Target, a DUF4279 domain-containing protein from Mucilaginibacter: MSCILRLNGKIFDVDAFVENSGLLPYSIFYKGEDVYKSKPDGRKFESSGCMLQVSKADFDAFNQQVTDAIEYLNTNKEALRHIQTDNGPDYVYLDFGVTFNPTNGLEQNQHIPMELIKAAAERGISINLCMYTPGSDED

Starting design, a 67-residue minibinder: MDKNKRYTLRELQERFPGAAFITINVMGRPPLVMVFEFKPGDKYMVRIFEADEDGFYLVSEALYDRR

The predicted pose of the binder on its target:
Amino acid sequence: MSCILRLNGKIFDVDAFVENSGLLPYSIFYKGEDVYKSKPDGRKFESSGCMLQVSKADFDAFNQQVTDAIEYLNTNKEALRHIQTDNGPDYVYLDFGVTFNPTNGLEQNQHIPMELIKAAAERGISINLCMYTPGSDED
Amino acid sequence: MDKNKRYTLRELQERFPGAAFITINVMGRPPLVMVFEFKPGDKYMVRIFEADEDGFYLVSEALYDRR
């Protein structure tokens, strides 16, 4: 499931962002909470943030992820203006999950169109390509 | 741009306001950051930065008319 818009910040008021933007994150986390609820002695979140599902495409469908991201940025332009407010996030990025499996040991090309690049930049959103190899499947 | 200087990501963002930032992450490798600075006339400057222990440093830059 990719693409995901991720927001986090050490002073990020995530509840205010959700309320003001009207966006519906599928996940919200708060600084100081347990990273794993089953492990109260474990790591704590060092920032607050949220995750928004931008595309339901698979890691093999990068072009569909891009199409969905462009539509998302355009549709939610006004809601996303709330990123650049006091107590806003430190980091905001579109996270594209991509299967990296270059056939015959040759290159694998991923095209990021200028339309996406400009739309993200206008909103203070960066772009991340997270590349996964199939041989590291955990199950 | 000084090829020996190291930058934090925040310093790059301040130096290139309004630029597009693209980060590429492959497991087991340091991140690579591409900075797209938009220029008049449908041109853009693409800079590629790699990371070491001291921060991001410039490894490539080129001016493009379109992609």

The site centred on a target strand running from S126 to M131. The binder's first strand paired with it through backbone hydrogen bonds from F21, T23 and N25, while binder I22, I24 and V26 packed against nonpolar target side chains. Binder F36, F38 and Y44 covered a neighbouring target helix bearing M114, I117 and A121, and binder R10 formed a salt bridge with target D90.

All structures and binding effects here were computed; none of these binders was made or tested.

## Design 1: A19→V and Y44→F

Binder A19, in a loop, grazed target A121, and Y44, on the third strand, packed against target M114. For this pair, the model expected binding to fall sharply. It could not place the binder reliably, so the loss could not be traced to either the bulkier valine or the missing hydroxyl. The starting design remained the running best.

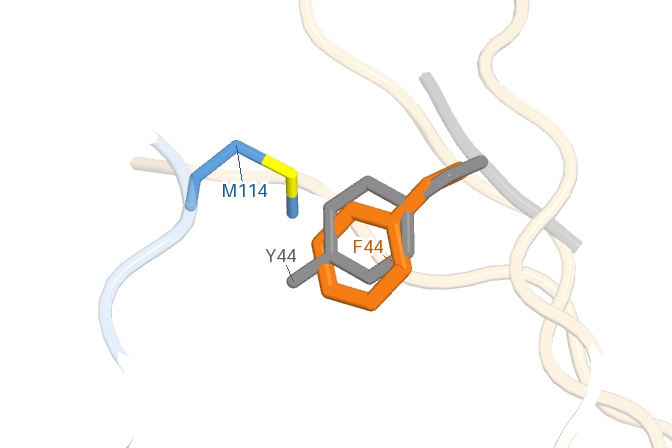
Y44→F beside target M114, with the variant laid onto the earlier pose, the old side chain in gray, the new one in orange and the target in blue. Here and below, any dashes link polar atoms that lie close in one sampled model; the text counts only contacts that most of the models share.

## Design 2: R10→H and F38→Q

R10, on the binder's first helix, paired with target D90, and F38, on its second strand, rested on target A121. Following these mutations, the complex was predicted to be far less stable, and both were dropped. No dependable pose emerged. Histidine is shorter than arginine and mostly uncharged, and glutamine is a polar substitute for a packing ring, so either could have hurt.

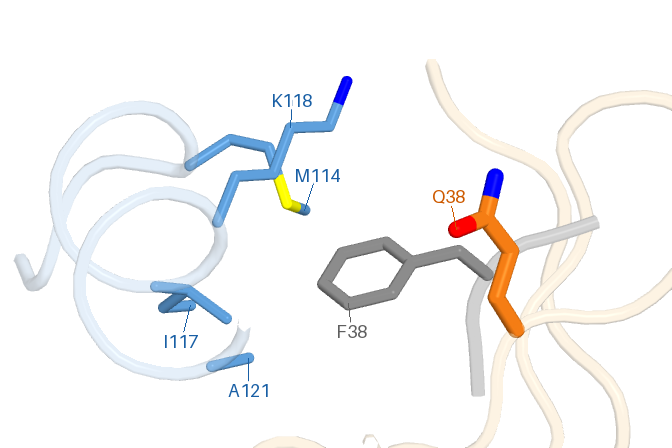
F38→Q with target M114, I117, K118 and A121.

## Design 3: I22→E and I24→E

Both isoleucines lay on the binder's first strand, I22 against target I112, I117 and I127, and I24 against target L129 and M131. For the two glutamates, predicted binding was much lower, and they were discarded. The binder's position became uncertain. Burying two carboxylates among nonpolar side chains would strip them of water without supplying a counter-charge, which probably explained the result.

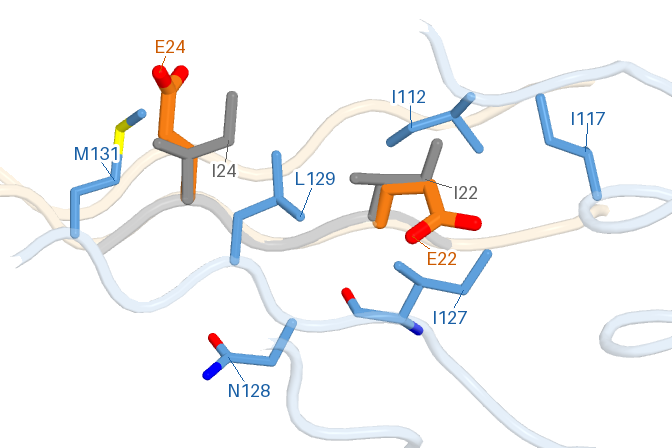
I22→E and I24→E, laid onto the earlier pose, with target I112, I117, I127, L129 and M131.

## Design 4: A20→Y and F36→L

Binder A20, on the first strand, lightly touched target I117 and A121, while F36, on the second, packed against I117. The model expected binding to fall steeply, and the running best stood. Without a trustworthy pose the cause stayed open: tyrosine may have crowded the target helix, or leucine may have covered I117 less well than the ring had.

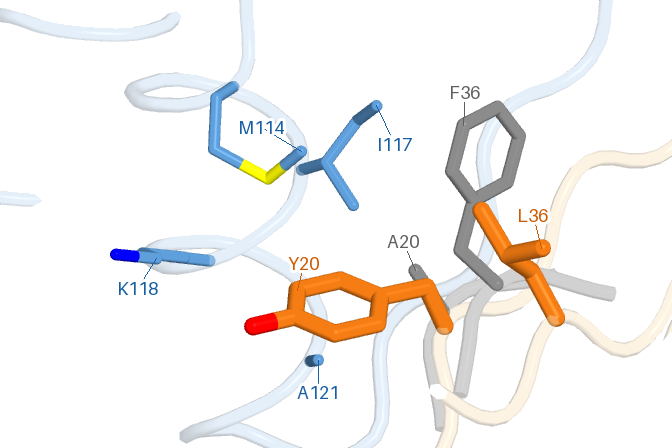
A20→Y and F36→L with target M114, I117, K118 and A121.

## Design 5: N25→S

Binder N25 hydrogen-bonded to target N128, and its backbone paired with target L129 and M131. Following the mutation, the modelled complex was about equally stable, and serine was not adopted. S25 lost the bond to N128 but kept both backbone partners, suggesting that strand pairing mattered more here than the side-chain amide.

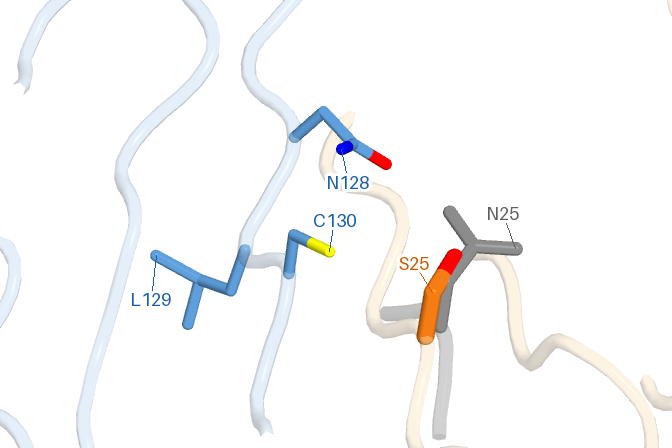
N25→S with target N128, L129 and C130.

## Design 6: I24→T and F36→Y

Binder I24 sat against target L129 and M131, and F36 against target I117. For this combination, predicted binding was far lower, and it was set aside. The model found no convincing arrangement of the two chains. Threonine would have put a smaller, polar side chain into a hydrophobic contact, a plausible cost, though its effect was not separated from that of the tyrosine.

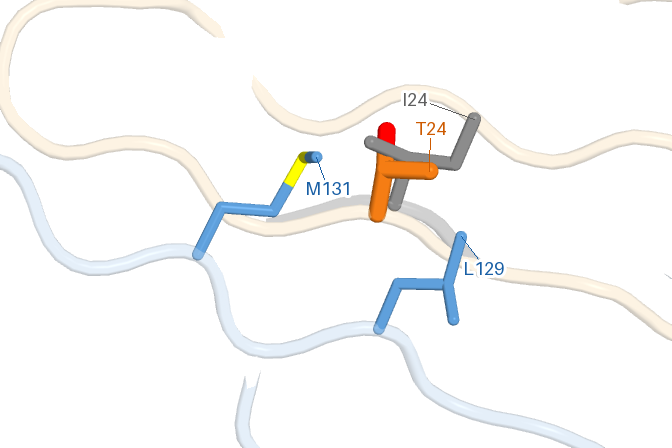
I24→T with target L129 and M131.

## Design 7: Q13→M and E50→K

Neither Q13, on the binder's first helix, nor E50, on its third strand, made a steady contact with the target. For these mutations, the model expected binding to rise, and the design became the running best. M13 packed against target Y91, while K50 still had no lasting partner. Methionine's flexible, nonpolar chain suits an aromatic face and was the likelier contributor, but the charge reversal at 50 may also have helped.

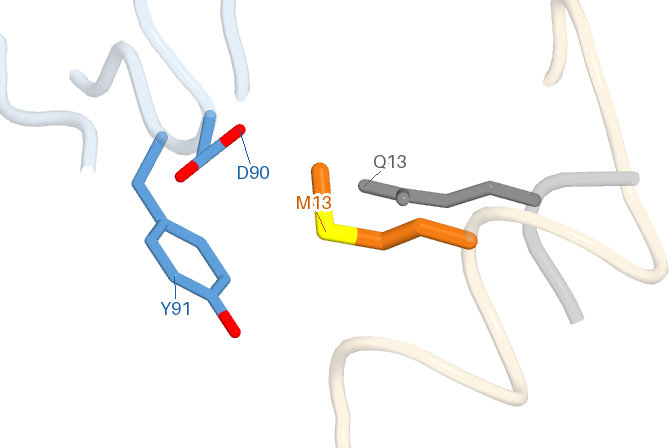
Q13→M with target D90 and Y91.

## Design 8: A19→N and Y44→H

Binder A19 was at the edge of target A121, and Y44 lay against target M114. Following the pair, the complex was predicted to be much less stable, and neither mutation was kept. N19 made no steady contact, while H44 still packed on M114. Elsewhere, binder F38 gained contacts with target M114 and I117, and R10 lost a hydrogen bond it had been making to the backbone of target D90. These distant changes suggested that the binder had shifted on the site.

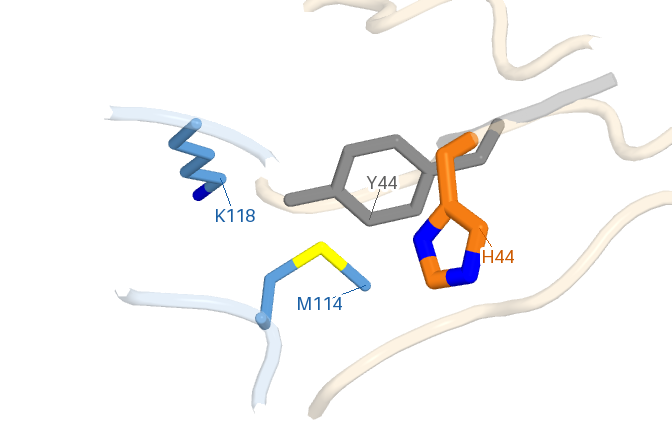
Y44→H with target M114 and K118.

## Design 9: N25→Y

This mutation replaced the binder asparagine that hydrogen-bonded to target N128 with an aromatic residue. For N25→Y, predicted binding was roughly steady, so the running best did not change. Y25 packed against target N128 and C130 and preserved the backbone pairing. With serine and tyrosine both tolerated, the side chain at this position appeared to have room but little influence.

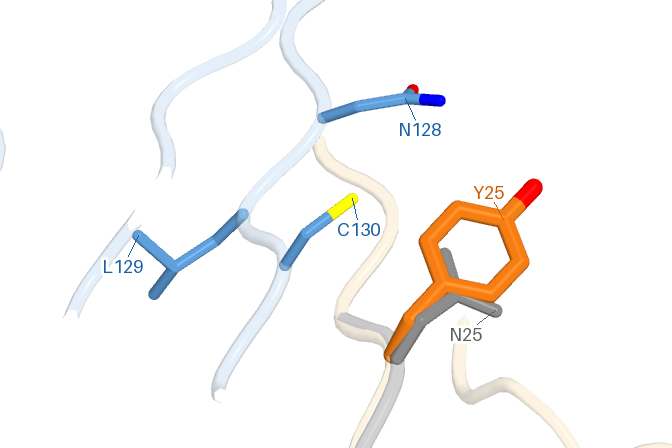
N25→Y with target N128, L129 and C130.

## Design 10: V26→M and F36→Y

V26, in the loop after the binder's first strand, packed against target M131, and F36 against target I117. The model expected binding to rise, and both mutations were carried forward. M26 kept M131 and also reached target F100, while Y36 stayed on I117. The longer side chain at 26 probably extended the hydrophobic contact, though the shares of the two mutations were unknown. Tyrosine at 36 was evidently acceptable here, which pointed to I24→T as the problem in design 6.

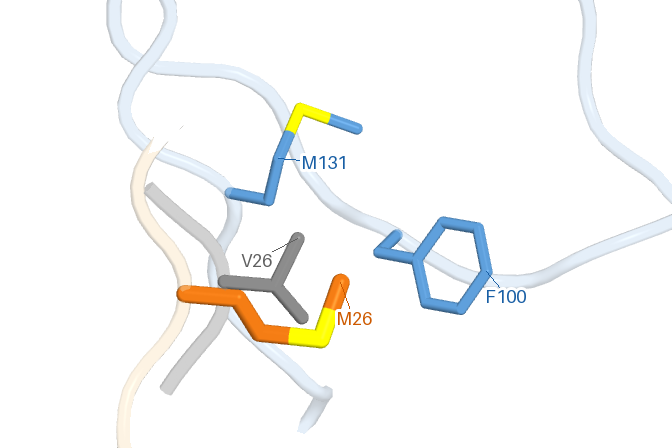
V26→M with target F100 and M131.

## Design 11: N25→F and M26→W

Binder N25 bonded to target N128, and M26 bridged target F100 and M131. Following these mutations, the modelled complex was far less stable, and design 10 remained the running best. F25 retained only the backbone bonds, and W26 touched M131 but not F100. Since position 25 had accepted tyrosine, the tryptophan was the stronger suspect; its rigid rings may not have fitted where methionine could bend.

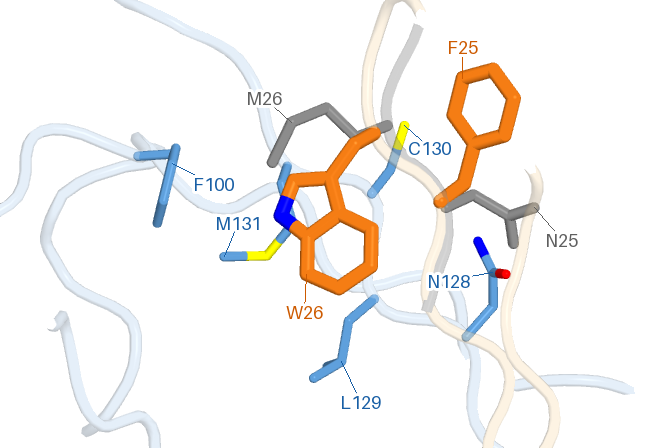
N25→F and M26→W with target F100, N128, C130 and M131.

## Design 12: M27→K

Binder M27, in the same loop, only brushed target M131. For M27→K, predicted binding was higher, and this design took over as the running best. K27 formed a salt bridge with D139, in the target's acidic C-terminal tail. As the sole mutation, lysine accounted for the gain, most likely by exchanging a marginal nonpolar contact for a complementary charge pair.

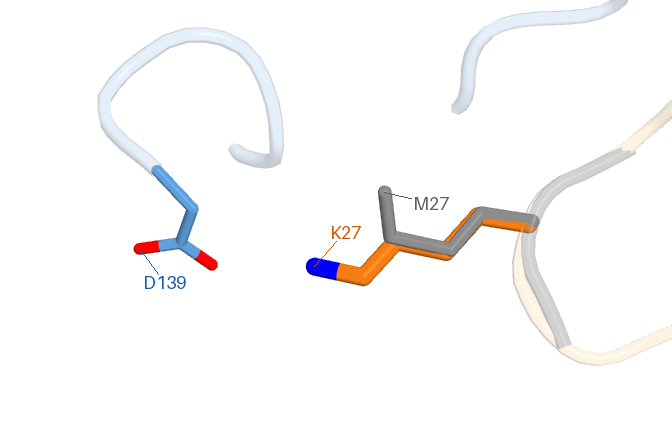
M27→K with target D139.

## Design 13: A19→V

Binder A19, with its faint contact to target A121, was mutated alone. The model expected binding to fall sharply, and alanine was retained. V19 still just grazed A121, but binder F38 lost A121 and picked up target M114, and R10 lost its bond to the D90 backbone. The branched side chain may have disturbed the loop or the binder's seating. This mutation could by itself have explained design 1.

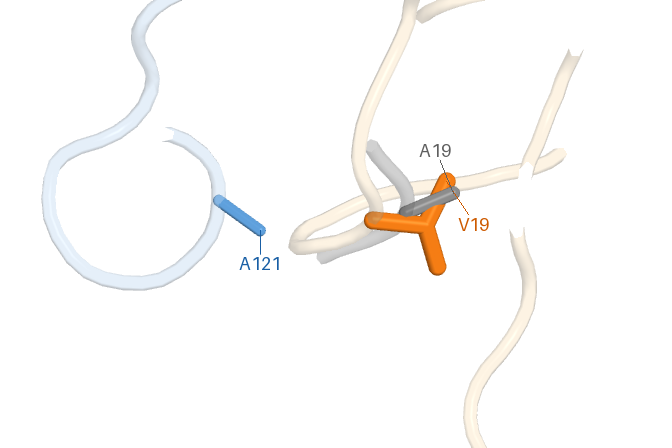
A19→V with target A121.

## Design 14: T23→I and N25→H

In the running best, binder T23 and N25 each hydrogen-bonded to target N128 and paired through their backbones with the target strand. Following the two mutations, the complex was predicted to be less stable, and they were not kept. The backbone pairing survived, and H25 both bonded to N128 and packed against target C130. I23, lacking a hydroxyl, lost its bond to N128, which was the more apparent cost, although it was not tested alone.

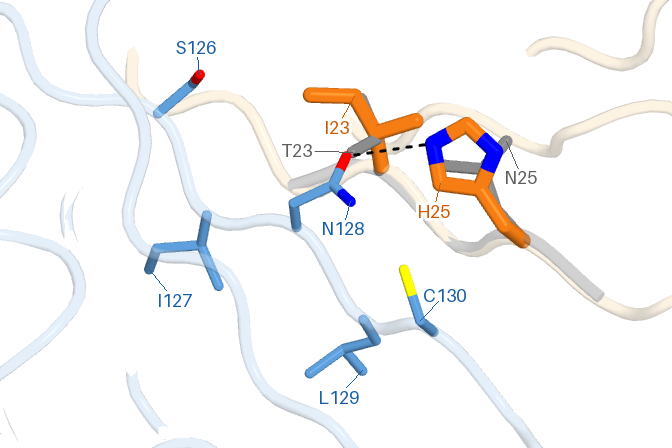
T23→I and N25→H with target S126, I127, N128, L129 and C130.

## Design 15: A19→I

Isoleucine replaced the binder's loop alanine next to target A121. For A19→I, predicted binding was much lower, and the running best was unchanged. The model could not settle on a bound position. Valine, asparagine and isoleucine had now all appeared at 19 in much poorer designs, suggesting that this loop needed a small residue for reasons its slight target contact did not explain.

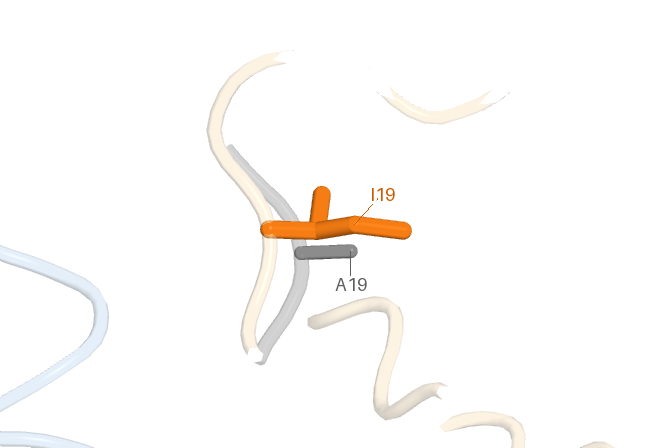
A19→I, with no target residue near enough to be drawn.

## Design 16: M13→R and M26→V

Binder M13 packed against target Y91, and M26 against target F100 and M131. The model expected binding to fall a long way, so both methionines stayed. R13 made only glancing contact with target D90 and Y91, with no salt bridge, and V26 reached M131 alone. Binder R10 also lost its hydrogen bond and packing with D90, and T23 its bond to target N128. The result fitted the idea that the methionines secured the edges of the interface, without showing which mattered more.

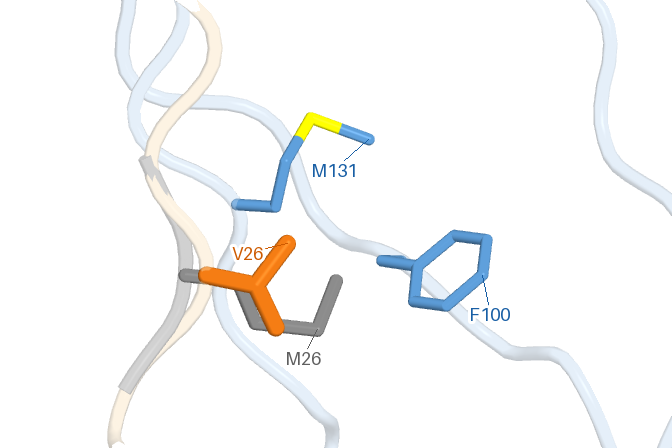
M26→V with target F100 and M131.

## Design 17: N25→V and Y44→I

Binder N25 hydrogen-bonded to target N128, and Y44 covered target M114. For this pair, predicted binding was lower, and it was not adopted. V25 kept the backbone pairing and I44 still packed against M114, but neither V25 nor T23 bonded to N128. Losing both polar contacts, or the broad ring at 44, may have caused the decline.

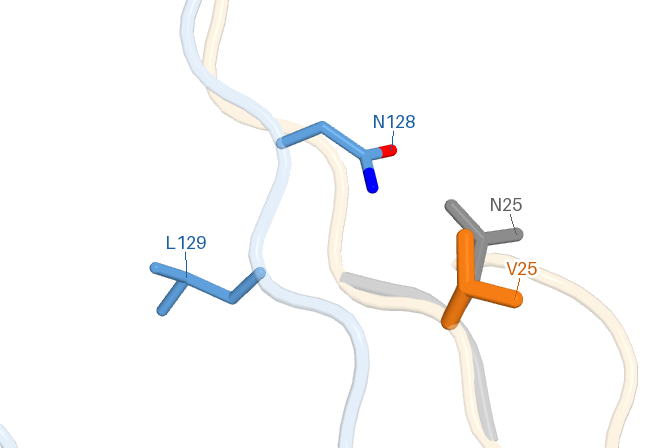
N25→V with target N128 and L129.

## What the predictions favored

The best design overall was design 12, carrying Q13→M, V26→M, M27→K, F36→Y and E50→K. Its predicted binding was far better than that of the start, and its interface was modelled with confidence.

Final sequence: MDKNKRYTLRELMERFPGAAFITINMKGRPPLVMVYEFKPGDKYMVRIFKADEDGFYLVSEALYDRR

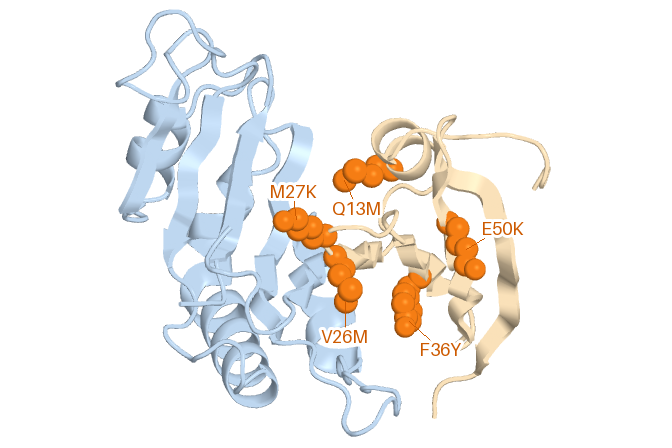
The final complex, with the target in pale blue, the binder in pale orange and the side chains that differ from the start as orange spheres.

The predictions favored a binder strand paired with target I127, L129 and M131 through the backbones of positions 21, 23 and 25, with hydrophobic side chains at 22 and 24. Threonine at 23 supplied a hydrogen bond to target N128, while 25 accepted asparagine, serine or tyrosine about equally. Aromatic residues at binder 36, 38 and 44 covered the target helix from M114 to A121, although none was varied alone.

Around that core, the favored design had R10 at target D90, flexible methionines at 13 and 26 against target Y91 and F100/M131, and lysine at 27 opposite target D139. The predictions argued against side chains larger than alanine at binder 19 and, less directly, against charged or polar residues at 22 and 24, and tryptophan or a return to valine at 26.